# Side-chain replacements in a minibinder against an HD domain protein

The surface this binder covers is mostly helical, with leucines and aromatic side chains lying among several arginines and an aspartate. It belongs to an HD domain-containing protein from Chloroflexota. The binder has 81 residues and forms two helices. All structures here are models, so read every effect on binding as computed rather than measured.

Target sequence: MGLFLPSGLPLVAKKRFTVHQRLRYRIEQFCKGLQASLRAPDERLAESVLSPVELALFRRMPLDARRHSLDVLRTLQREGDVPHPLAVAALLHDVGKAAAIEMGAYLGLWLRGPIVLLEALAPGLLKRLAAPRPARSLRYALYVQLHHAAIGAAWAQEAGCSELTCWLIAHHQDASANGDPERMALLARLRRADSEN

Starting binder: SDEMIADIKLLLTTIIAAAILAIFLMRLYRRMKEEDEENGDDSPEATRRREHVHSFIGTTLNGIWDLIIDLIEAIRRYLNQ

Predicted structure:
Amino acid sequence: MGLFLPSGLPLVAKKRFTVHQRLRYRIEQFCKGLQASLRAPDERLAESVLSPVELALFRRMPLDARRHSLDVLRTLQREGDVPHPLAVAALLHDVGKAAAIEMGAYLGLWLRGPIVLLEALAPGLLKRLAAPRPARSLRYALYVQLHHAAIGAAWAQEAGCSELTCWLIAHHQDASANGDPERMALLARLRRADSEN
Amino acid sequence: SDEMIADIKLLLTTIIAAAILAIFLMRLYRRMKEEDEENGDDSPEATRRREHVHSFIGTTLNGIWDLIIDLIEAIRRYLNQ
């Protein structure tokens, strides 16, 4: 009954932080998030990388997805050379979320906690609650949250993105993806940069 | 112990304050959306203003979730002492 989730409670972490220290850290992170939420993202990097059609897709994304995608690309650039197909994939990997915002059903970070809780308590129920029919509904919001990689890959293909870019977008949430070693290396870079942001 | 109980009270009080903030922000978001609809304002700028508030609500809700996790852990420690 009192079992801990191993990933959330390392033995050393129990001794390192008081409740006051954890609360202070959380307040600091909240204040940083607030400041970021009040500023429009600097999209000049996207303008320098994306074609006009691709940039139009990028701008259909909700604010938090656009900010996140720019941070992902900046992370990749700090790590080393970024091939153009990877740069485009980084900027567009969340573009499928525009399907929800255009229906008025985008919830973004509102769903992080509920999704984690639901998967812990009732595995598989999330997939049953998600409904693919576009609507202003929670069920469609969940569907897009689960499937935005596939939606985004299809939209990137229609926009003329390279096959490699579309593949990277389609698999950015897929830990069991298969491909040749070059593709798997690029996907690993994308997934790592995505998890850091 | 008295220290653990004080920690639980602090976490609970903070969660309540954050929930009140989230409620006010959600009311603000709803009011902004209603005013934009009444004025027929579907411009990109109006949409971006609403998106900023929407993002801030999300940040607040994530903070509440993290505090709830911290509270559960504090309670677990108290019961397992």
């Amino acid at each position: 009954m009192g079992l801990f989730l191993p990933s959330g409670l390392p033995l050393v972490a129990k001794k390192r932080f008081t409740v006051h220290q954890r609360l202070r850290y959380r307040i600091e992170q909240f204040c940083k998030g607030l400041q970021a939420s009040l500023r429009a993202p600097d999209e000049r990097l996207a303008e320098s990388v994306l074609s006009p059609v691709e940039l139009a897709l990028f701008r259909r994304m909700p604010l938090d997805a656009r900010r996140h995608s720019l941070d992902v690309l900046r992370t990749l650039q700090r790590e080393g050379d970024v091939p153009h197909p990877l740069a485009v994939a980084a900027l567009l990997h969340d573009v499928g979320k525009a399907a929800a915002i255009e229906m008025g059903a985008y919830l973004g970070l509102w769903l992080r906690g509920p999704i984690v809780l639901l998967e812990a308590l009732a595995p598989g129920l999330l997939k049953r609650l998600a409904a693919p029919r576009p609507a202003r509904s929670l069920r469609y919001a969940l569907y897009v949250q689960l499937h935005h990689a596939a939606i985004g890959a299809a939209w990137a293909q229609e926009a003329g993105c390279s096959e490699l870019t579309c593949w990277l977008i389609a698999h950015h949430q897929d830990a069991s993806a298969n491909g040749d070693p070059e593709r798997m290396a690029l996907l690993a870079r994308l997934r790592r940069a995505d998890s850091e942001n | 112990s008295d220290e653990m109980i004080a920690d639980i009270k602090l976490l609970l009080t903070t969660i309540i304050a954050a929930a009140i903030l989230a409620i006010f922000l959600m009311r603000l978001y709803r009011r902004m959306k209603e005013e934009d609809e009444e004025n027929g304002d579907d411009s990109p700028e109006a949409t971006r203003r609403r998106e900023h508030v929407h993002s801030f609500i999300g940040t607040t809700l994530n903070g509440i979730w993290d505090l709830i996790i911290d509270l559960i852990e504090a309670i677990r420690r108290y019961l397992n002492q």

Each step makes its replacements in the best design so far and is compared with that design.

Step 1. How should Thr47→Arg rank against the starting binder? Prediction: about level. The binder has no reliable placement on the target with either residue at this helix 2 position, so there are no contacts to compare. Thr47 stays.

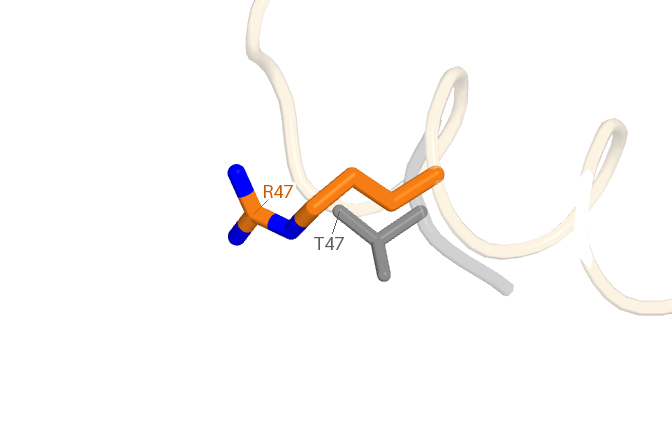
Thr47→Arg, with the old side chain gray and the new one orange; target residues, blue in these close-ups, are too distant to appear here. Throughout, dashed lines are the polar contacts of just the one model drawn; the description keeps to bonds found in a majority of the models.

Step 2. Does Trp65→Arg/Arg77→Asp improve or worsen binding? Prediction: it worsens it. Helix 2 loses a large aromatic side chain and has a charge reversed. Either could be costly, but neither design is placed well enough to tell. The pair is dropped.

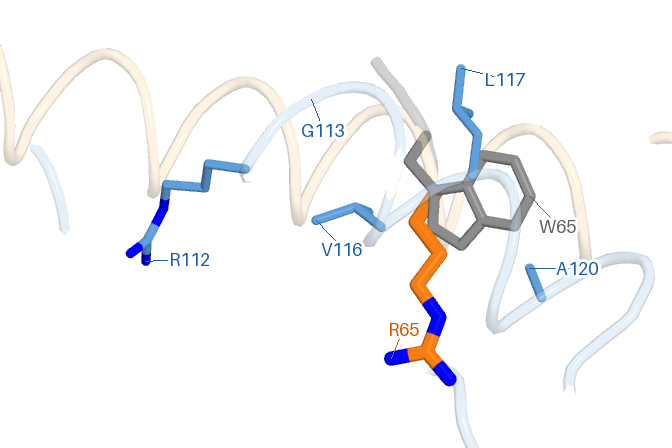
Trp65→Arg near target Arg112, Gly113, Val116, Leu117 and Ala120.

Step 3. Is Leu21→Trp/Asn62→Glu neutral for binding? Prediction: no, it is detrimental. The pair adds bulk to helix 1 and a negative charge to helix 2. With the binder's position still uncertain, the cause is unknown, and neither replacement is kept.

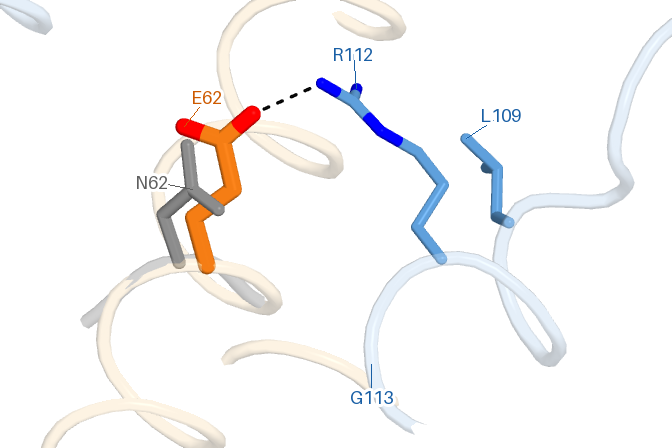
Asn62→Glu near target Leu109, Arg112 and Gly113.

Step 4. What happens to binding with Arg76→Met? Prediction: it decreases. A charged side chain on helix 2 becomes nonpolar, but there are no trustworthy contacts to explain the loss. Arg76 stays.

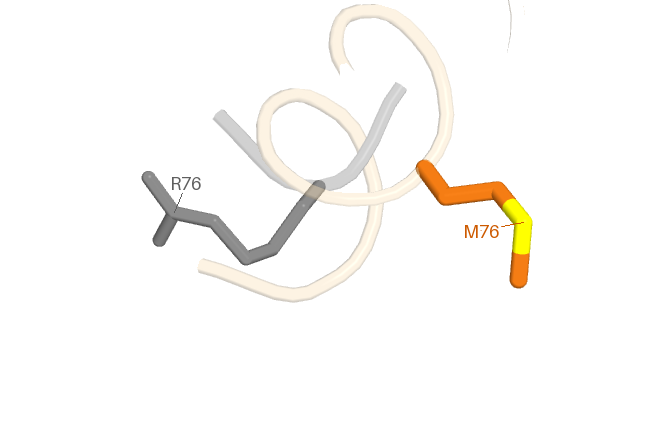
Arg76→Met, with the old binder overlaid on the new pose and no target residue near enough to draw.

Step 5. Is Glu51→Arg/Leu67→Tyr positive, negative or null for affinity? Prediction: negative, most likely. A charge reversal and a larger, more polar side chain enter helix 2 together, and the uncertain models cannot separate their effects. The starting binder remains the reference.

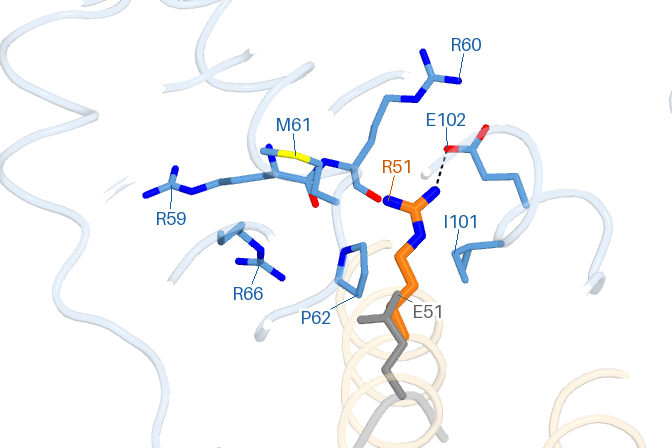
Glu51→Arg with nearby target residues, including Arg59, Arg60, Arg66 and Glu102.

Step 6. Would you expect Asp7→Glu to loosen the binder's hold? Prediction: no, the hold is about the same. This helix 1 side chain lengthens by one methylene and keeps its charge, and the binder's placement stays unresolved. Asp7 is retained.

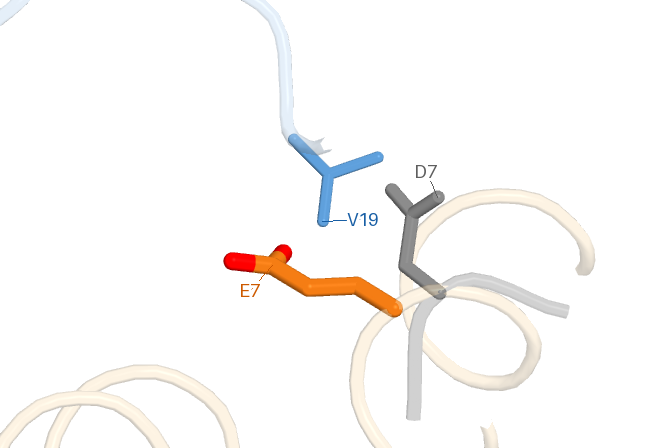
Asp7→Glu beside target Val19.

Step 7. Where should His52→Ile rank against the best design so far? Prediction: far above it. The binder now takes a definite position, with Ile52 on helix 2 just brushing target Ser37 and Leu38. A nonpolar side chain plausibly suits that leucine better than a polar imidazole does, although such light contact does not fully explain so large a gain. Ile52 is carried forward.

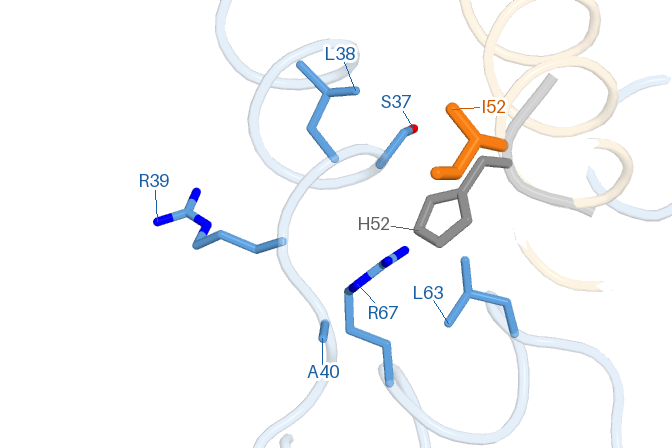
His52→Ile with nearby target residues, including Ser37, Leu38, Ala40 and Leu63.

Step 8. Will Thr47→Arg/Gly58→Gln improve or worsen binding to the target? Prediction: it improves it. Binder position 47 makes no lasting contact before or after. Gly58 grazes target Leu109 and Trp110, whereas Gln58 grazes target Asp64 and Leu109. Elsewhere, binder Ile52 settles against target Leu38, and binder Arg48 hydrogen-bonds to the backbone of target Ser37. However, binder His54 and Ile57 lose contact with target Trp110, and binder Arg30 nears the like-charged target Arg136. Replacing glycine may steady the helix, but this step does not isolate that replacement. Both are kept.

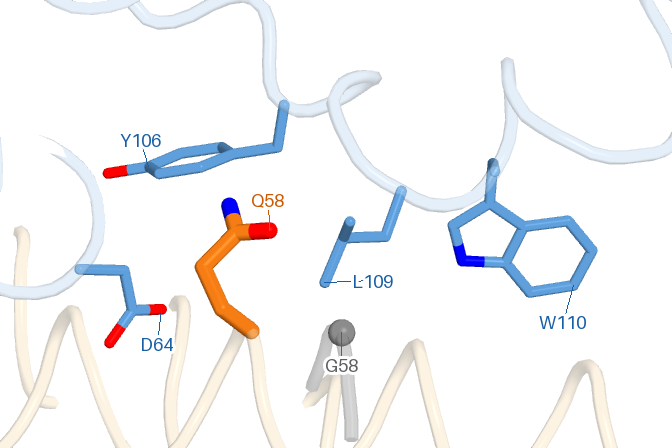
Gly58→Gln among target Asp64, Tyr106, Leu109 and Trp110.

Step 9. Is Leu61→Pro/Ile64→Leu a neutral change? Prediction: no, it is severely detrimental. Beforehand, binder Leu61 rests against target Trp110, while binder Ile64 has no consistent partner. Afterward, the binder has no reliable placement. Proline probably disrupts helix 2 and removes that packing, though the second replacement may contribute. Both are dropped.

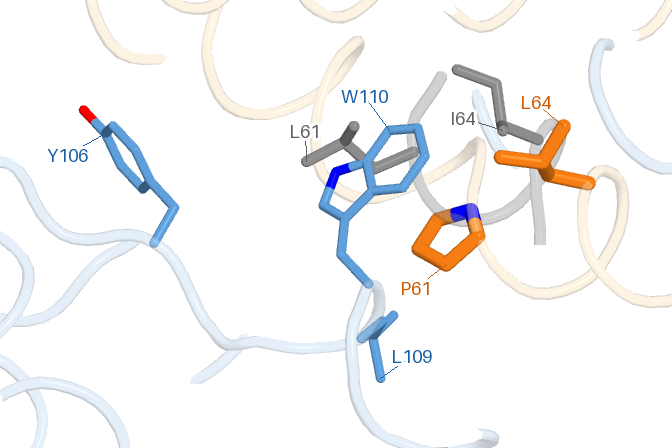
Leu61→Pro/Ile64→Leu near target Tyr106, Leu109 and Trp110.

Step 10. If His54→Phe/Gln58→Asn is introduced, what happens to binding? Prediction: it increases. Like the histidine, Phe54 lies against target Pro62, Ile101 and Tyr106, a largely nonpolar patch that may prefer a nonpolar ring. Asn58 turns a glancing contact with target Asp64 into a hydrogen bond. Binder Arg47 gains a hydrogen bond to the backbone of target Met61 but approaches target Arg66, and binder Arg48 loses its bond to target Ser37. The replacements share the credit and are carried forward.

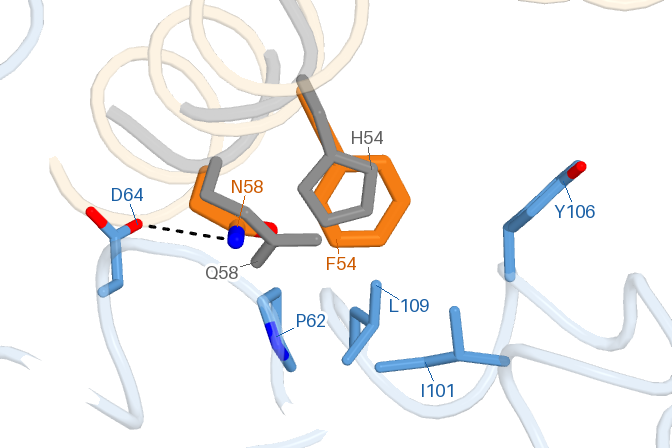
His54→Phe/Gln58→Asn with target Pro62, Asp64, Ile101, Tyr106 and Leu109.

Step 11. Would you rate Arg30→Glu/Arg47→Lys/Asn58→Glu positive, negative or null for affinity? Prediction: positive, most likely. On helix 1, Glu30 turns a like-charge pairing with target Arg136 into a salt bridge, and it also packs against and hydrogen-bonds to target Tyr106. Lys47 gives up hydrogen bonds to the backbone of target Arg59 and Met61 but escapes the positive charge of target Arg66. Glu58 trades the hydrogen bond to target Asp64 for packing against Asp64 and Leu109, despite sharing the aspartate's charge. Binder Leu61 also reaches target Leu109. Relief of repulsion between arginines may outweigh the costs. All three are kept.

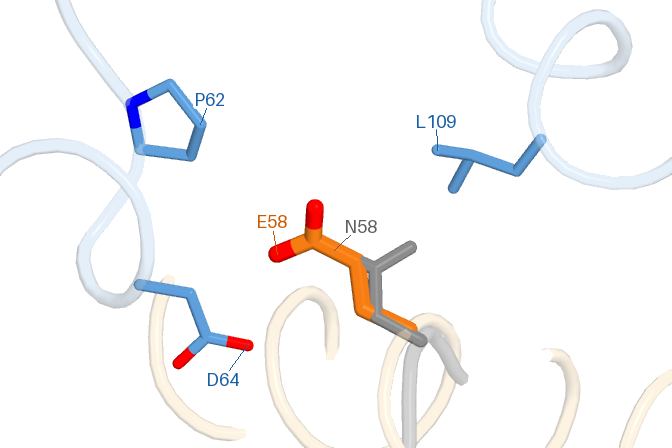
Asn58→Glu beside target Pro62, Asp64 and Leu109.

Step 12. Would Glu30→Arg/Glu58→Gly loosen the hold? Prediction: no, it is essentially unchanged. Arg30 again faces target Arg136, without the salt bridge or the Tyr106 contacts. Gly58 only skims target Trp110, shedding both the glutamate's packing and its charge conflict with target Asp64. Binder Phe54 gains contact with target Trp110, while binder Leu61 loses target Leu109. These effects may cancel, or binder Lys47 may account for more of the previous gain than its contacts suggest. Both glutamates stay.

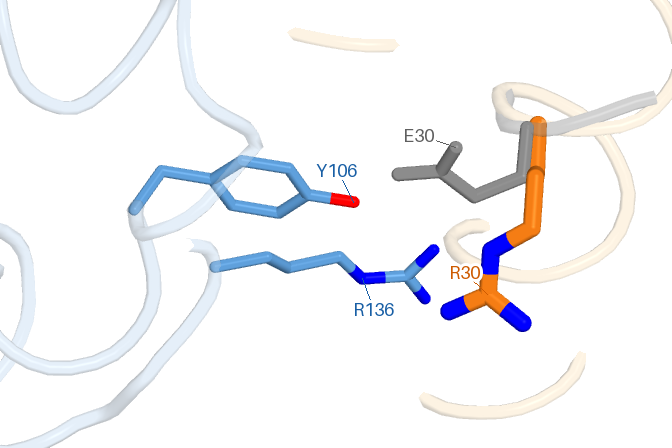
Glu30→Arg beside target Tyr106 and Arg136.

Step 13. How should Lys9→Ile rank against the best design so far? Prediction: level with it. Neither side chain at this helix 1 position engages the target consistently, which probably explains the tolerance. Lys9 stays.

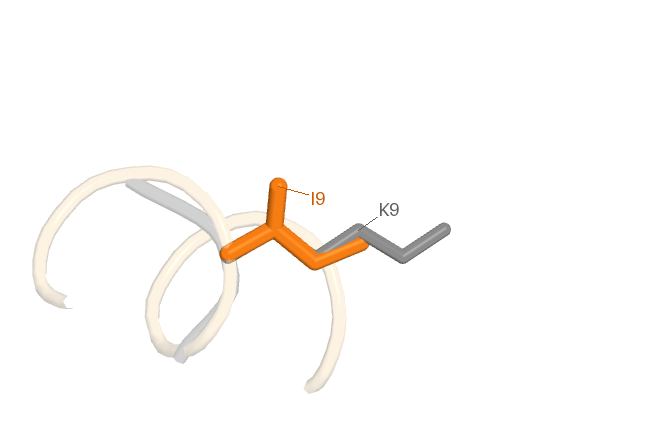
Lys9→Ile, with no target residue close enough to show.

Step 14. Does Glu58→His/Asn62→Phe improve or worsen binding? Prediction: it worsens it. His58 hydrogen-bonds to target Asp64 but lacks the glutamate's contact with target Leu109. Binder position 62 shifts from target Met1 to Arg112. Binder Leu61 also loses its packing with target Leu109, and binder Glu30 its packing with target Tyr106. Those losses may outweigh both the new bond and the easing of a charge conflict between binder Arg77 and target Arg16. Neither replacement is kept.

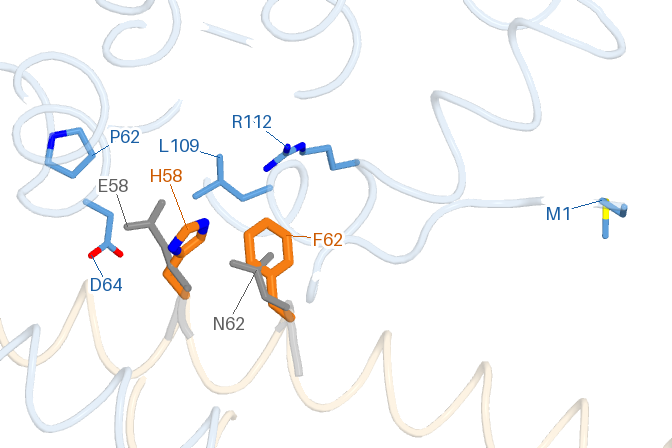
Glu58→His/Asn62→Phe with target Met1, Pro62, Asp64, Leu109 and Arg112.

Step 15. Is Glu30→Ala neutral as far as binding goes? Prediction: yes, roughly neutral. Alanine loses the salt bridge to target Arg136 and the contacts with target Tyr106, and binder Glu58 stops packing against target Asp64 and Leu109. Meanwhile, binder Ala19 and Ile23 meet target Trp110. The salt bridge appears dispensable, perhaps because this new packing compensates. Glu30 stays.

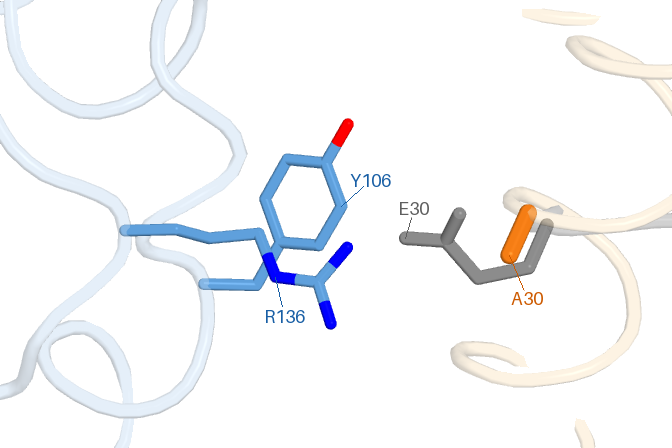
Glu30→Ala near target Tyr106 and Arg136.

Step 16. What does Ser55→Arg do to binding? Prediction: binding falls sharply. Binder Ser55 hydrogen-bonds to target Ser37 and Asp64, whereas the arginine variant has no dependable placement. The long side chain probably cannot fit where the small hydroxyl sits. Ser55 stays.

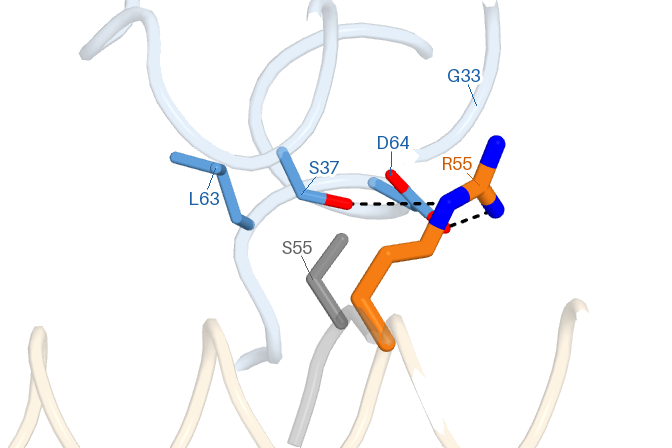
Ser55→Arg among target Gly33, Ser37, Leu63 and Asp64.

The best design overall comes from step 11. It differs from the starting binder by Arg30→Glu/Thr47→Lys/His52→Ile/His54→Phe/Gly58→Glu and is predicted to bind far better.

Final binder: SDEMIADIKLLLTTIIAAAILAIFLMRLYERMKEEDEENGDDSPEAKRRREIVFSFIETTLNGIWDLIIDLIEAIRRYLNQ

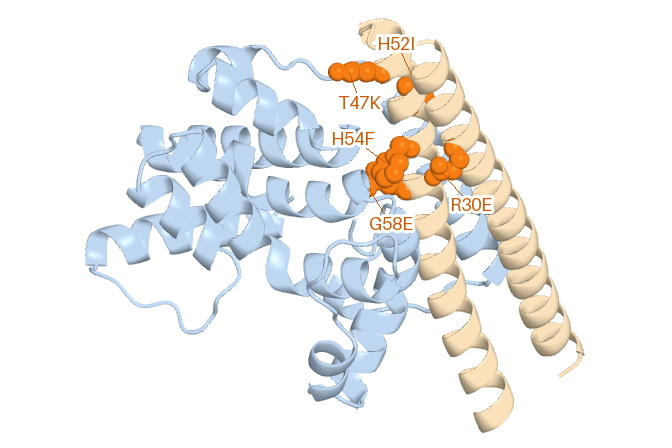
The final complex, with the target pale blue, the binder pale orange and the side chains that differ from the start as orange spheres.

For this target, the predictions favor an unbroken helix 2 carrying most of the interface. They favor nonpolar side chains at binder Ile52, against target Leu38; at Phe54, against target Pro62, Ile101, Tyr106 and Leu109; and at Leu61, against target Leu109 and Trp110. Of these, only position 52 is tested alone. Position 55 appears to need a small hydrogen-bonding residue.

The final model also sets binder Trp65 against target Gly113 and Pro114 and pairs binder Glu51 with target Arg66, which may explain the losses in steps 2 and 5. Untested contacts include salt bridges from binder Asp70 to target Arg22 and Arg26, and the packing of binder Leu10, Leu11 and Thr14 around target Val19 and Leu23.

Binder positions 9 and 30 look tolerant, and position 58 shows no clear preference because it never changes alone. The predictions argue most strongly against arginine at position 55 and, from a paired replacement, proline at position 61.